Side-chain changes in a minibinder against a PLD phosphodiesterase domain-containing protein

The target was a PLD phosphodiesterase domain-containing protein from the FCB group, or possibly one domain of it: MKISNASFLGVGIKPVFDGEYYPTIIQLIRSADHQCYCSIFIIDHNLKNDADLLVDQILIELANAKWRGVDVKLLIGGSRDNAQIRKTAILAAERAKKLALDYRLASASKNNSNHSKLVIVDNYVLTGSHNWSRGMFGEETQDSVLLENGALAVALTQYFTENWNKSEQHEYDVSL

The starting design was a 64-residue minibinder: MWKVIGRASRPAKDSDAEDLLNEGFIKTPAEDALLLYKKIDPDRILIVLIEDGIINFTLYERIH

The two are predicted to dock like this:
Amino acid sequence: MKISNASFLGVGIKPVFDGEYYPTIIQLIRSADHQCYCSIFIIDHNLKNDADLLVDQILIELANAKWRGVDVKLLIGGSRDNAQIRKTAILAAERAKKLALDYRLASASKNNSNHSKLVIVDNYVLTGSHNWSRGMFGEETQDSVLLENGALAVALTQYFTENWNKSEQHEYDVSL
Amino acid sequence: MWKVIGRASRPAKDSDAEDLLNEGFIKTPAEDALLLYKKIDPDRILIVLIEDGIINFTLYERIH
């Protein structure tokens, strides 16, 4: 299915700058009632030893949402050609597996990387420049927007689902 | 629609997992960490993570 060049009206919009991202995404995931789909290029969860700046906490909140009954999907991006980025993605996938999350590694079967930074929670969409890395904590100039619109969330969910279906688990299960 | 209304943590005890199961918590299939939950009522769920010698409690409440 192709997403048309549709326009969406009545969108609630909140800019999310620099270190504002982390509390925003934590609160957003905690609020999830029906759906929480995340497609993220870089997930550097090895920051768990920094007790105040834990990327790992996002993964834990996703797991908690799943067991509250939310439909949770984590699409982990990466790079075929960049070994360090690929290693980071594999480590994030190992953590997601240990937490029993529904996850997949993107872009393992093509020349394209999944460079997406897209989070869909119920009728909300959070997207922009932020990866799940140190940039969420104000160490870098980063910008995202939090958008509230049901029709937009549906359209982006369809796009997410197409990418999810192309990112089957068996590719990275073989390579791990 | 959900919010966190309580969080607590303490050092884990060897008996914590068994005690939680006996109290009606359900163990998830998580590996190497112990993740359990209990639906207290339709609007409240308590989720427990036991990992690295720490037990973490998070209480969620549904907002209507």

All structures and effects described here came from computation, and none was measured in an experiment.

The first step changed the binder's V to T at position 4 and A to F at position 30, and was predicted to destabilize the complex severely. V4 had rested against target R30, and A30, in a loop, against target L99. The variant could not be placed reliably on the target. Either a polar group at the first site or a bulky ring at the second may have been responsible, and the starting design remained the incumbent.

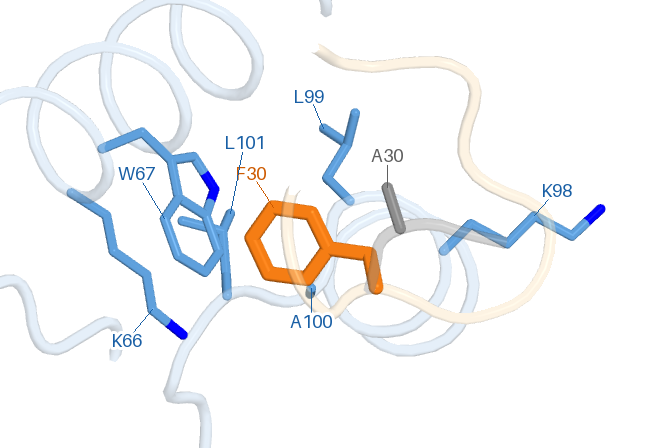
A to F at position 30, overlaid on the earlier pose near target W67, K98, L99 and A100, with the old side chain gray, the new one orange and target residues blue. Only one of the repeated predictions is pictured each time, with dashes for its possible hydrogen bonds; the description keeps to bonds found in a majority of the models.

Next came Y to L at position 37 and E to D at position 51, a pair expected to reduce affinity sharply. Y37, on the binder's second strand, had lain against target W67, while E51, on the third, formed a salt bridge with target R95. No convincing binding mode emerged, perhaps because the shorter side chains could not reach those partners. Neither was kept.

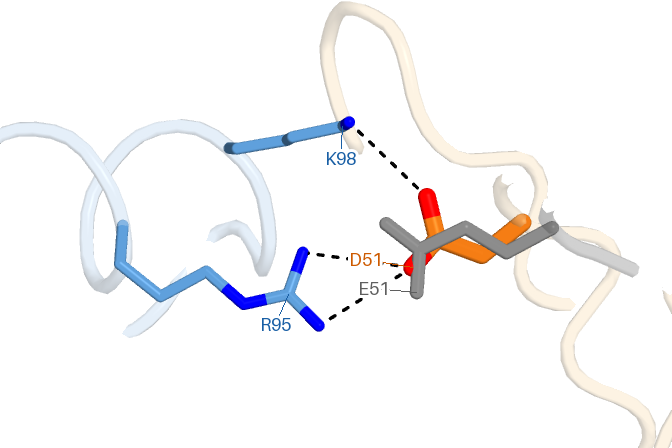
E to D at position 51, with target R95 and K98.

With K to P at position 3 and T to I at position 28, the binder was predicted to bind much worse. K3 had only grazed target R30, whereas T28 sat against target W67. The variant had no dependable pose and was dropped. Proline lacks an amide hydrogen and may have distorted the first strand, though the change at 28 could also have mattered.

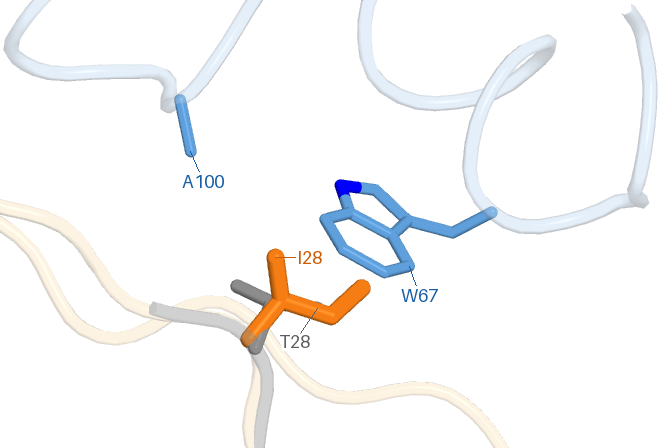
T to I at position 28, overlaid on the earlier pose beside target W67 and A100.

The fourth step, R to L at position 7 and I to F at position 47, was predicted to stabilize the complex. R7 had put a positive charge near target R30, and leucine removed it while making little contact itself. On the third strand, I47 had touched target N64, but F47 extended to W67 and R68 as well. Binder M1 also settled against target S31. Less repulsion and broader aromatic packing were both plausible contributors, and this design became the incumbent.

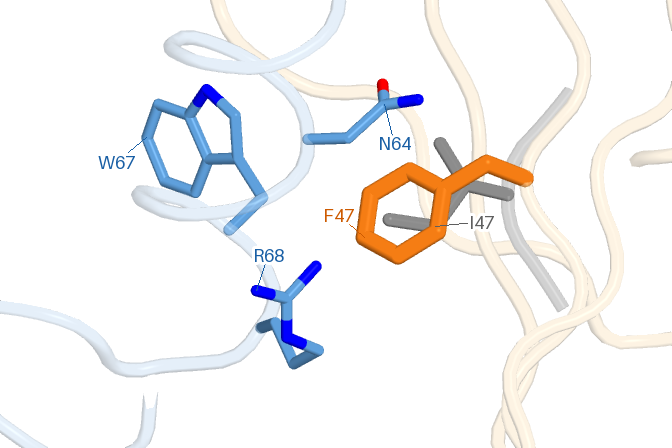
I to F at position 47, with target N64, W67 and R68.

Substituting A to E at position 30 and E to Q at position 31 was expected to reduce affinity. Residue 30 exchanged its contact with target L99 for one with A100, and residue 31 lost its main-chain hydrogen bond to target K98. The loop appeared to have shifted, and a new contact between binder L35 and target A63 evidently did not compensate. The incumbent stood.

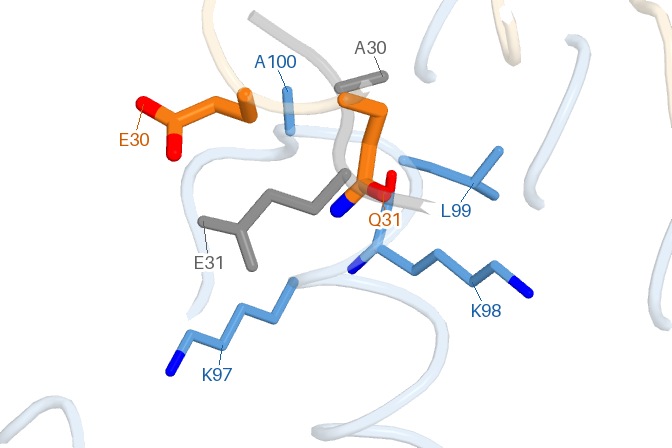
A to E at position 30 and E to Q at position 31, with target K98, L99 and A100.

In the same loop, D to E at position 32 and A to P at position 33 were expected to enhance affinity. In the incumbent, D32 simply leaned on target K98. The longer glutamate formed a salt bridge with it and gained a backbone hydrogen bond involving target R95. P33 met target L99, where alanine had made no lasting contact, and may have stiffened the loop. Binder L35 also reached target A63. Both substitutions were carried forward.

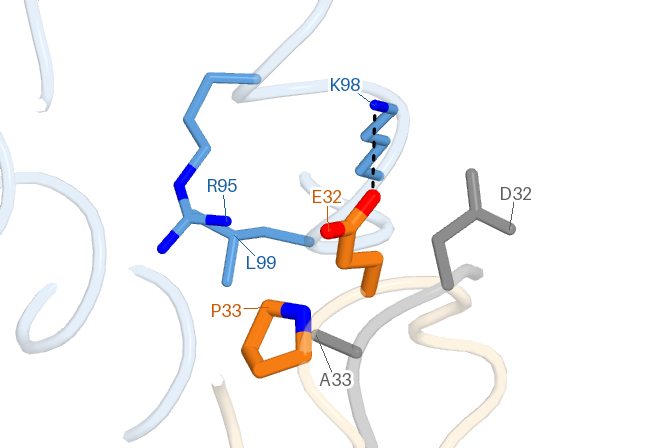
D to E at position 32 and A to P at position 33, with target R95, K98 and L99.

Step seven combined E to D at position 32, L to F at position 35, E to V at position 51 and R to Y at position 62. Predicted binding was far worse. Binder E32, E51 and R62 had formed salt bridges with target K98, R95 and D33, respectively, and L35 had fitted against target A63. Removing the charges at 51 and 62 could have been costly, but without a credible pose the cause was unresolved. The variant was discarded.

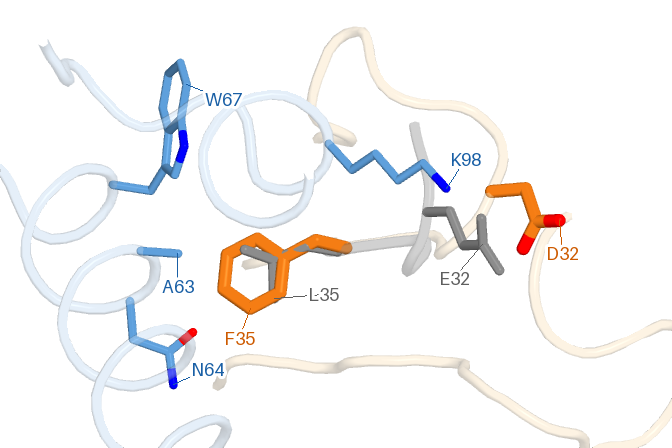
L to F at position 35 and E to D at position 32, overlaid on the earlier pose near target A63, N64, W67 and K98.

L to F at position 35, now with Y to L at position 60, was predicted to destabilize the complex greatly. From the fourth strand, Y60 had packed against target R30, N64 and R68 and hydrogen-bonded to E61 and N64. Leucine offers neither the ring nor the hydroxyl, and F35 may also have crowded target A63. The model found no trustworthy arrangement, so the incumbent stayed.

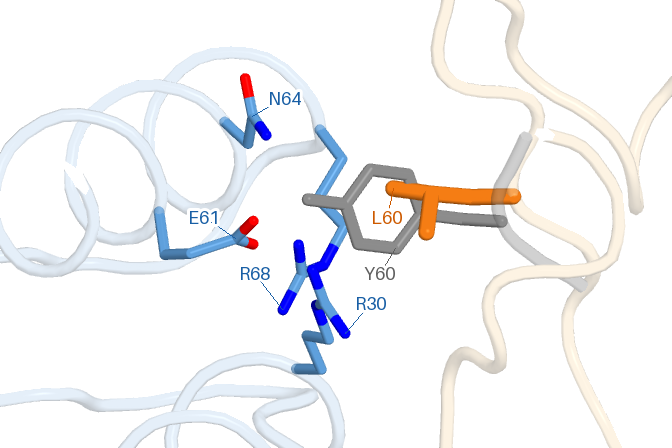
Y to L at position 60, with target R30, E61, N64 and R68.

The ninth step made L to I at position 7, L to M at position 35, F to Q at position 47 and E to T at position 51. A large drop in affinity was expected. Q47 kept target N64 but gave up W67 and R68, T51 lost the salt bridge to target R95, and I7 made no stable contact. M35 touched target N64 as well as A63. Elsewhere, binder E32 switched its salt bridge from K98 to R95, P33 left L99, and Y60 lost its hydrogen bond to N64. The losses at 47 and 51 seemed the likeliest causes, and nothing was retained.

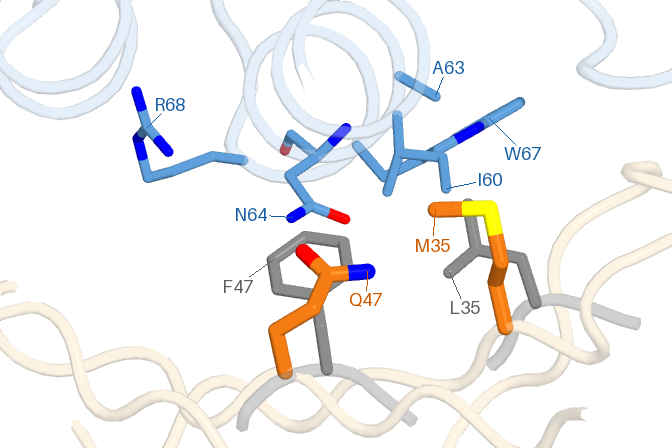
L to M at position 35 and F to Q at position 47, with target A63, N64, W67 and R68.

A variant with F to Y at position 47 and Y to W at position 60 was predicted to bind far worse. The original rings had both packed on target N64 and R68. Enlarging them may have overfilled that shared space, and tryptophan could not supply the hydroxyl of Y60. No reliable complex was available to check this, and the pair was set aside.

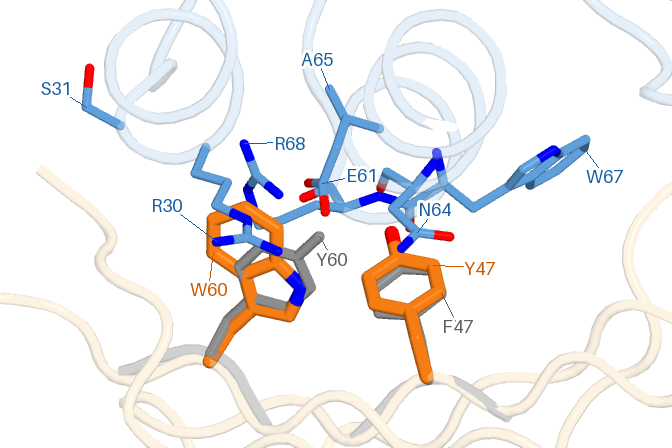
Y to W at position 60 and F to Y at position 47, overlaid on the earlier pose near target R30, E61, N64, W67 and R68.

Y to F at position 37 with I to V at position 45 left predicted affinity about unchanged. F37 still lay against target W67, suggesting that the hydroxyl was dispensable. The shorter V45 lost the contact I45 had made with target R68, at little apparent cost. The incumbent was kept.

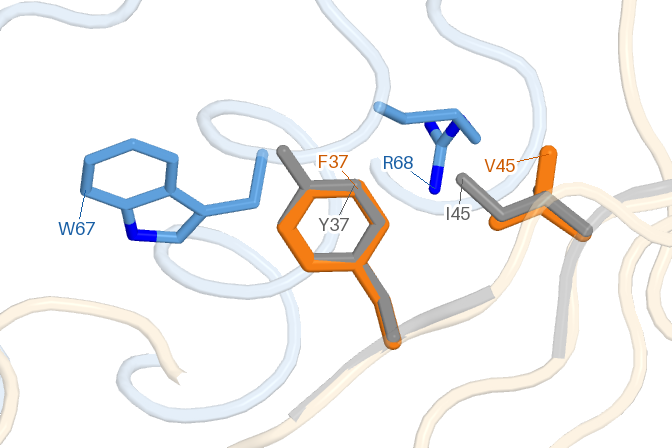
Y to F at position 37 and I to V at position 45, with target W67 and R68.

Step twelve, V to I at position 4 and A to N at position 30, was expected to reduce affinity drastically. The small original side chains had sat against target R30 and L99, respectively, and the variant could not be positioned with confidence. Every replacement for A30 had been larger and had fared poorly, which suggested limited room, although none was tested alone. The pair was rejected.

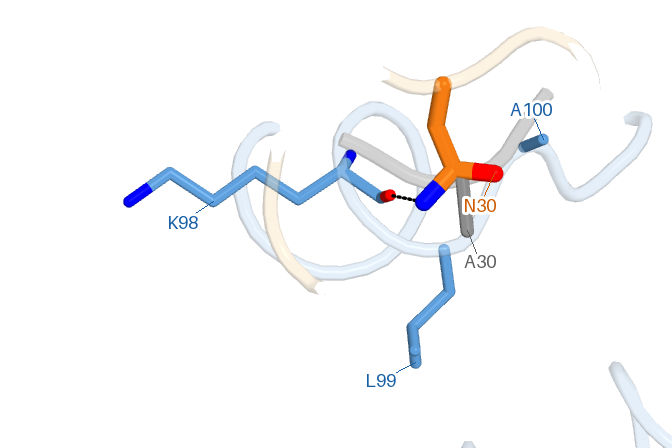
A to N at position 30, with target K98, L99 and A100.

Changing E to Y at position 32 and L to I at position 35 was predicted to destabilize the complex. Y32 made a main-chain hydrogen bond with target K98 but lost the salt bridge and the link to target R95. I35 only brushed target A63, N64 and L99, so its branched shape may have fitted less well than leucine. The incumbent held.

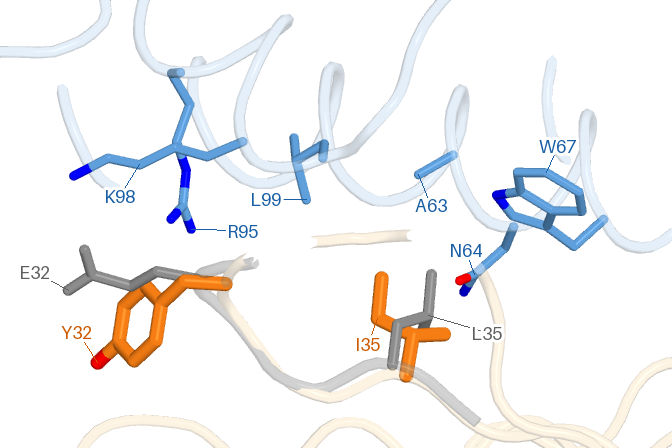
E to Y at position 32 and L to I at position 35, with target A63, R95, K98 and L99.

Little change in affinity was expected from E to R at position 31 and L to M at position 35. R31 preserved the main-chain hydrogen bond to target K98 despite the reversed charge, and M35 took over the packing on target A63. Position 31 therefore seemed to act mainly through its backbone. Neither substitution was adopted.

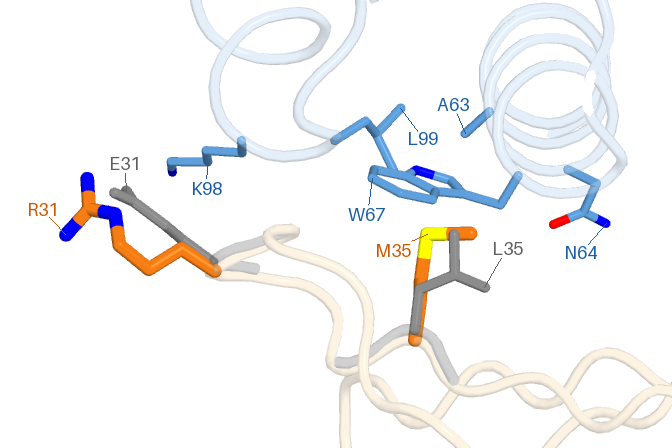
L to M at position 35 and E to R at position 31, with target A63 and K98.

The fifteenth step made L to K at position 21, E to W at position 31, E to P at position 32 and L to F at position 36, and the result was predicted to bind better. W31 kept the main-chain hydrogen bond to target K98. P32 packed on that lysine, giving up the salt bridge and the bond to target R95, while P33 lost target L99. Positions 21, in the helix, and 36, on the second strand, had no persistent target contact before or after. The contacts did not explain the gain, though consecutive prolines may have helped preorganize the loop. This became the incumbent.

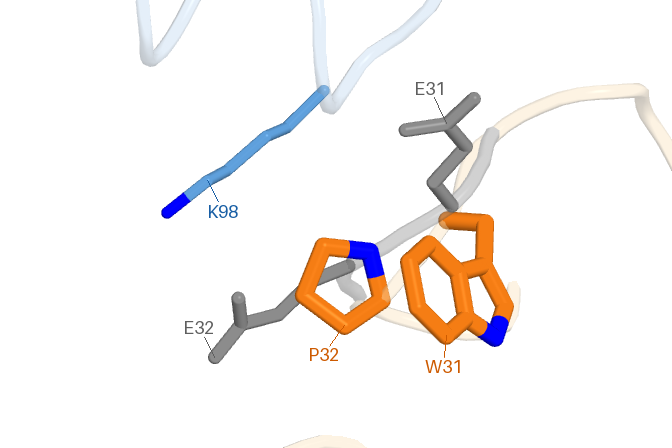
E to P at position 32 and E to W at position 31, with target K98.

M to Q at position 1 and K to H at position 3 were predicted to destabilize the complex markedly. M1 had packed on target S31 and made a backbone hydrogen bond with target D33, while K3 scarcely met target R30. The variant lacked a credible pose and was dropped. Losing the methionine's packing may have loosened this end of the binder.

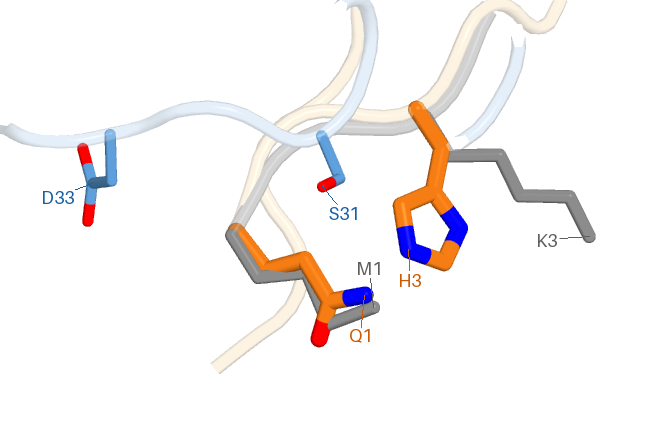
M to Q at position 1 and K to H at position 3, overlaid on the earlier pose beside target S31 and D33.

With W to N at position 2 and L to W at position 7, expected affinity fell steeply. W2 had paired its backbone with target S31, hydrogen-bonded to D33, and packed against both residues and R68. L7 had hardly touched target R30. No dependable pose remained, plausibly because asparagine could not cover the surface that the indole had, although the added bulk at 7 may have contributed. The incumbent stayed.

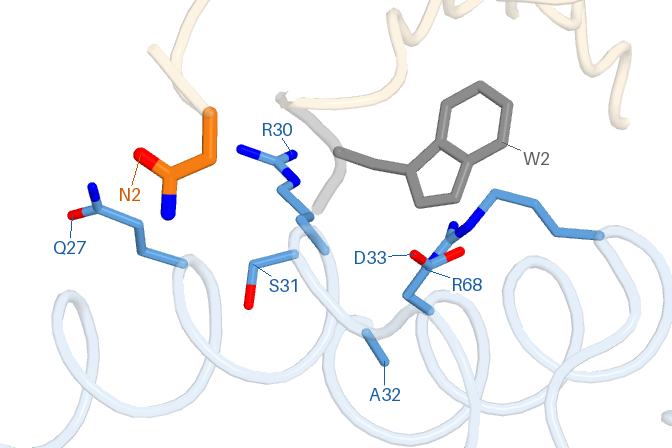
W to N at position 2, overlaid on the earlier pose near target S31, D33 and R68.

The best design was the one from step fifteen, with a confidently modelled interface and much better predicted binding than the start. It carried L7, K21, W31, P32, P33, F36 and F47.

Its sequence was: MWKVIGLASRPAKDSDAEDLKNEGFIKTPAWPPLLFYKKIDPDRILFVLIEDGIINFTLYERIH

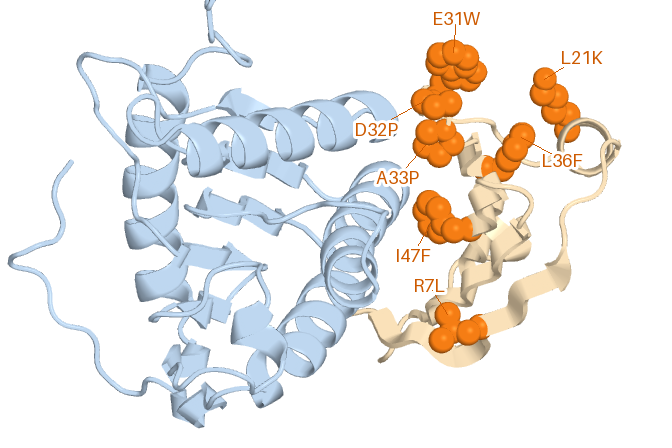
The whole final complex, with the target pale blue, the binder pale orange and side chains that differ from the start as orange spheres.

Although every step changed several residues at once, the predictions favored a consistent pattern. Aromatic side chains carried the core: binder W2 against target S31, D33 and R68, F47 across target N64, W67 and R68, and Y60 hydrogen-bonding to target E61 and N64. Around them, the preferred binder residues were Y or F at 37 against target W67, L or M at 35 against A63, and M1 and V4 beside S31 and R30. Binder E51 and R62 supplied opposite charges to target R95 and D33, and leucine was favored over arginine at 7, near target R30.

In the binder's loop, the predictions favored a small residue at 30 against target L99, a backbone at 31 placed to bond with target K98, and proline at 33 preceded by glutamate or, in the best design, another proline. They argued against replacing W2, F47 or Y60, even with other aromatics at the latter two, against shortening or neutralizing E51, and against adding bulk at 30 or a ring at 35.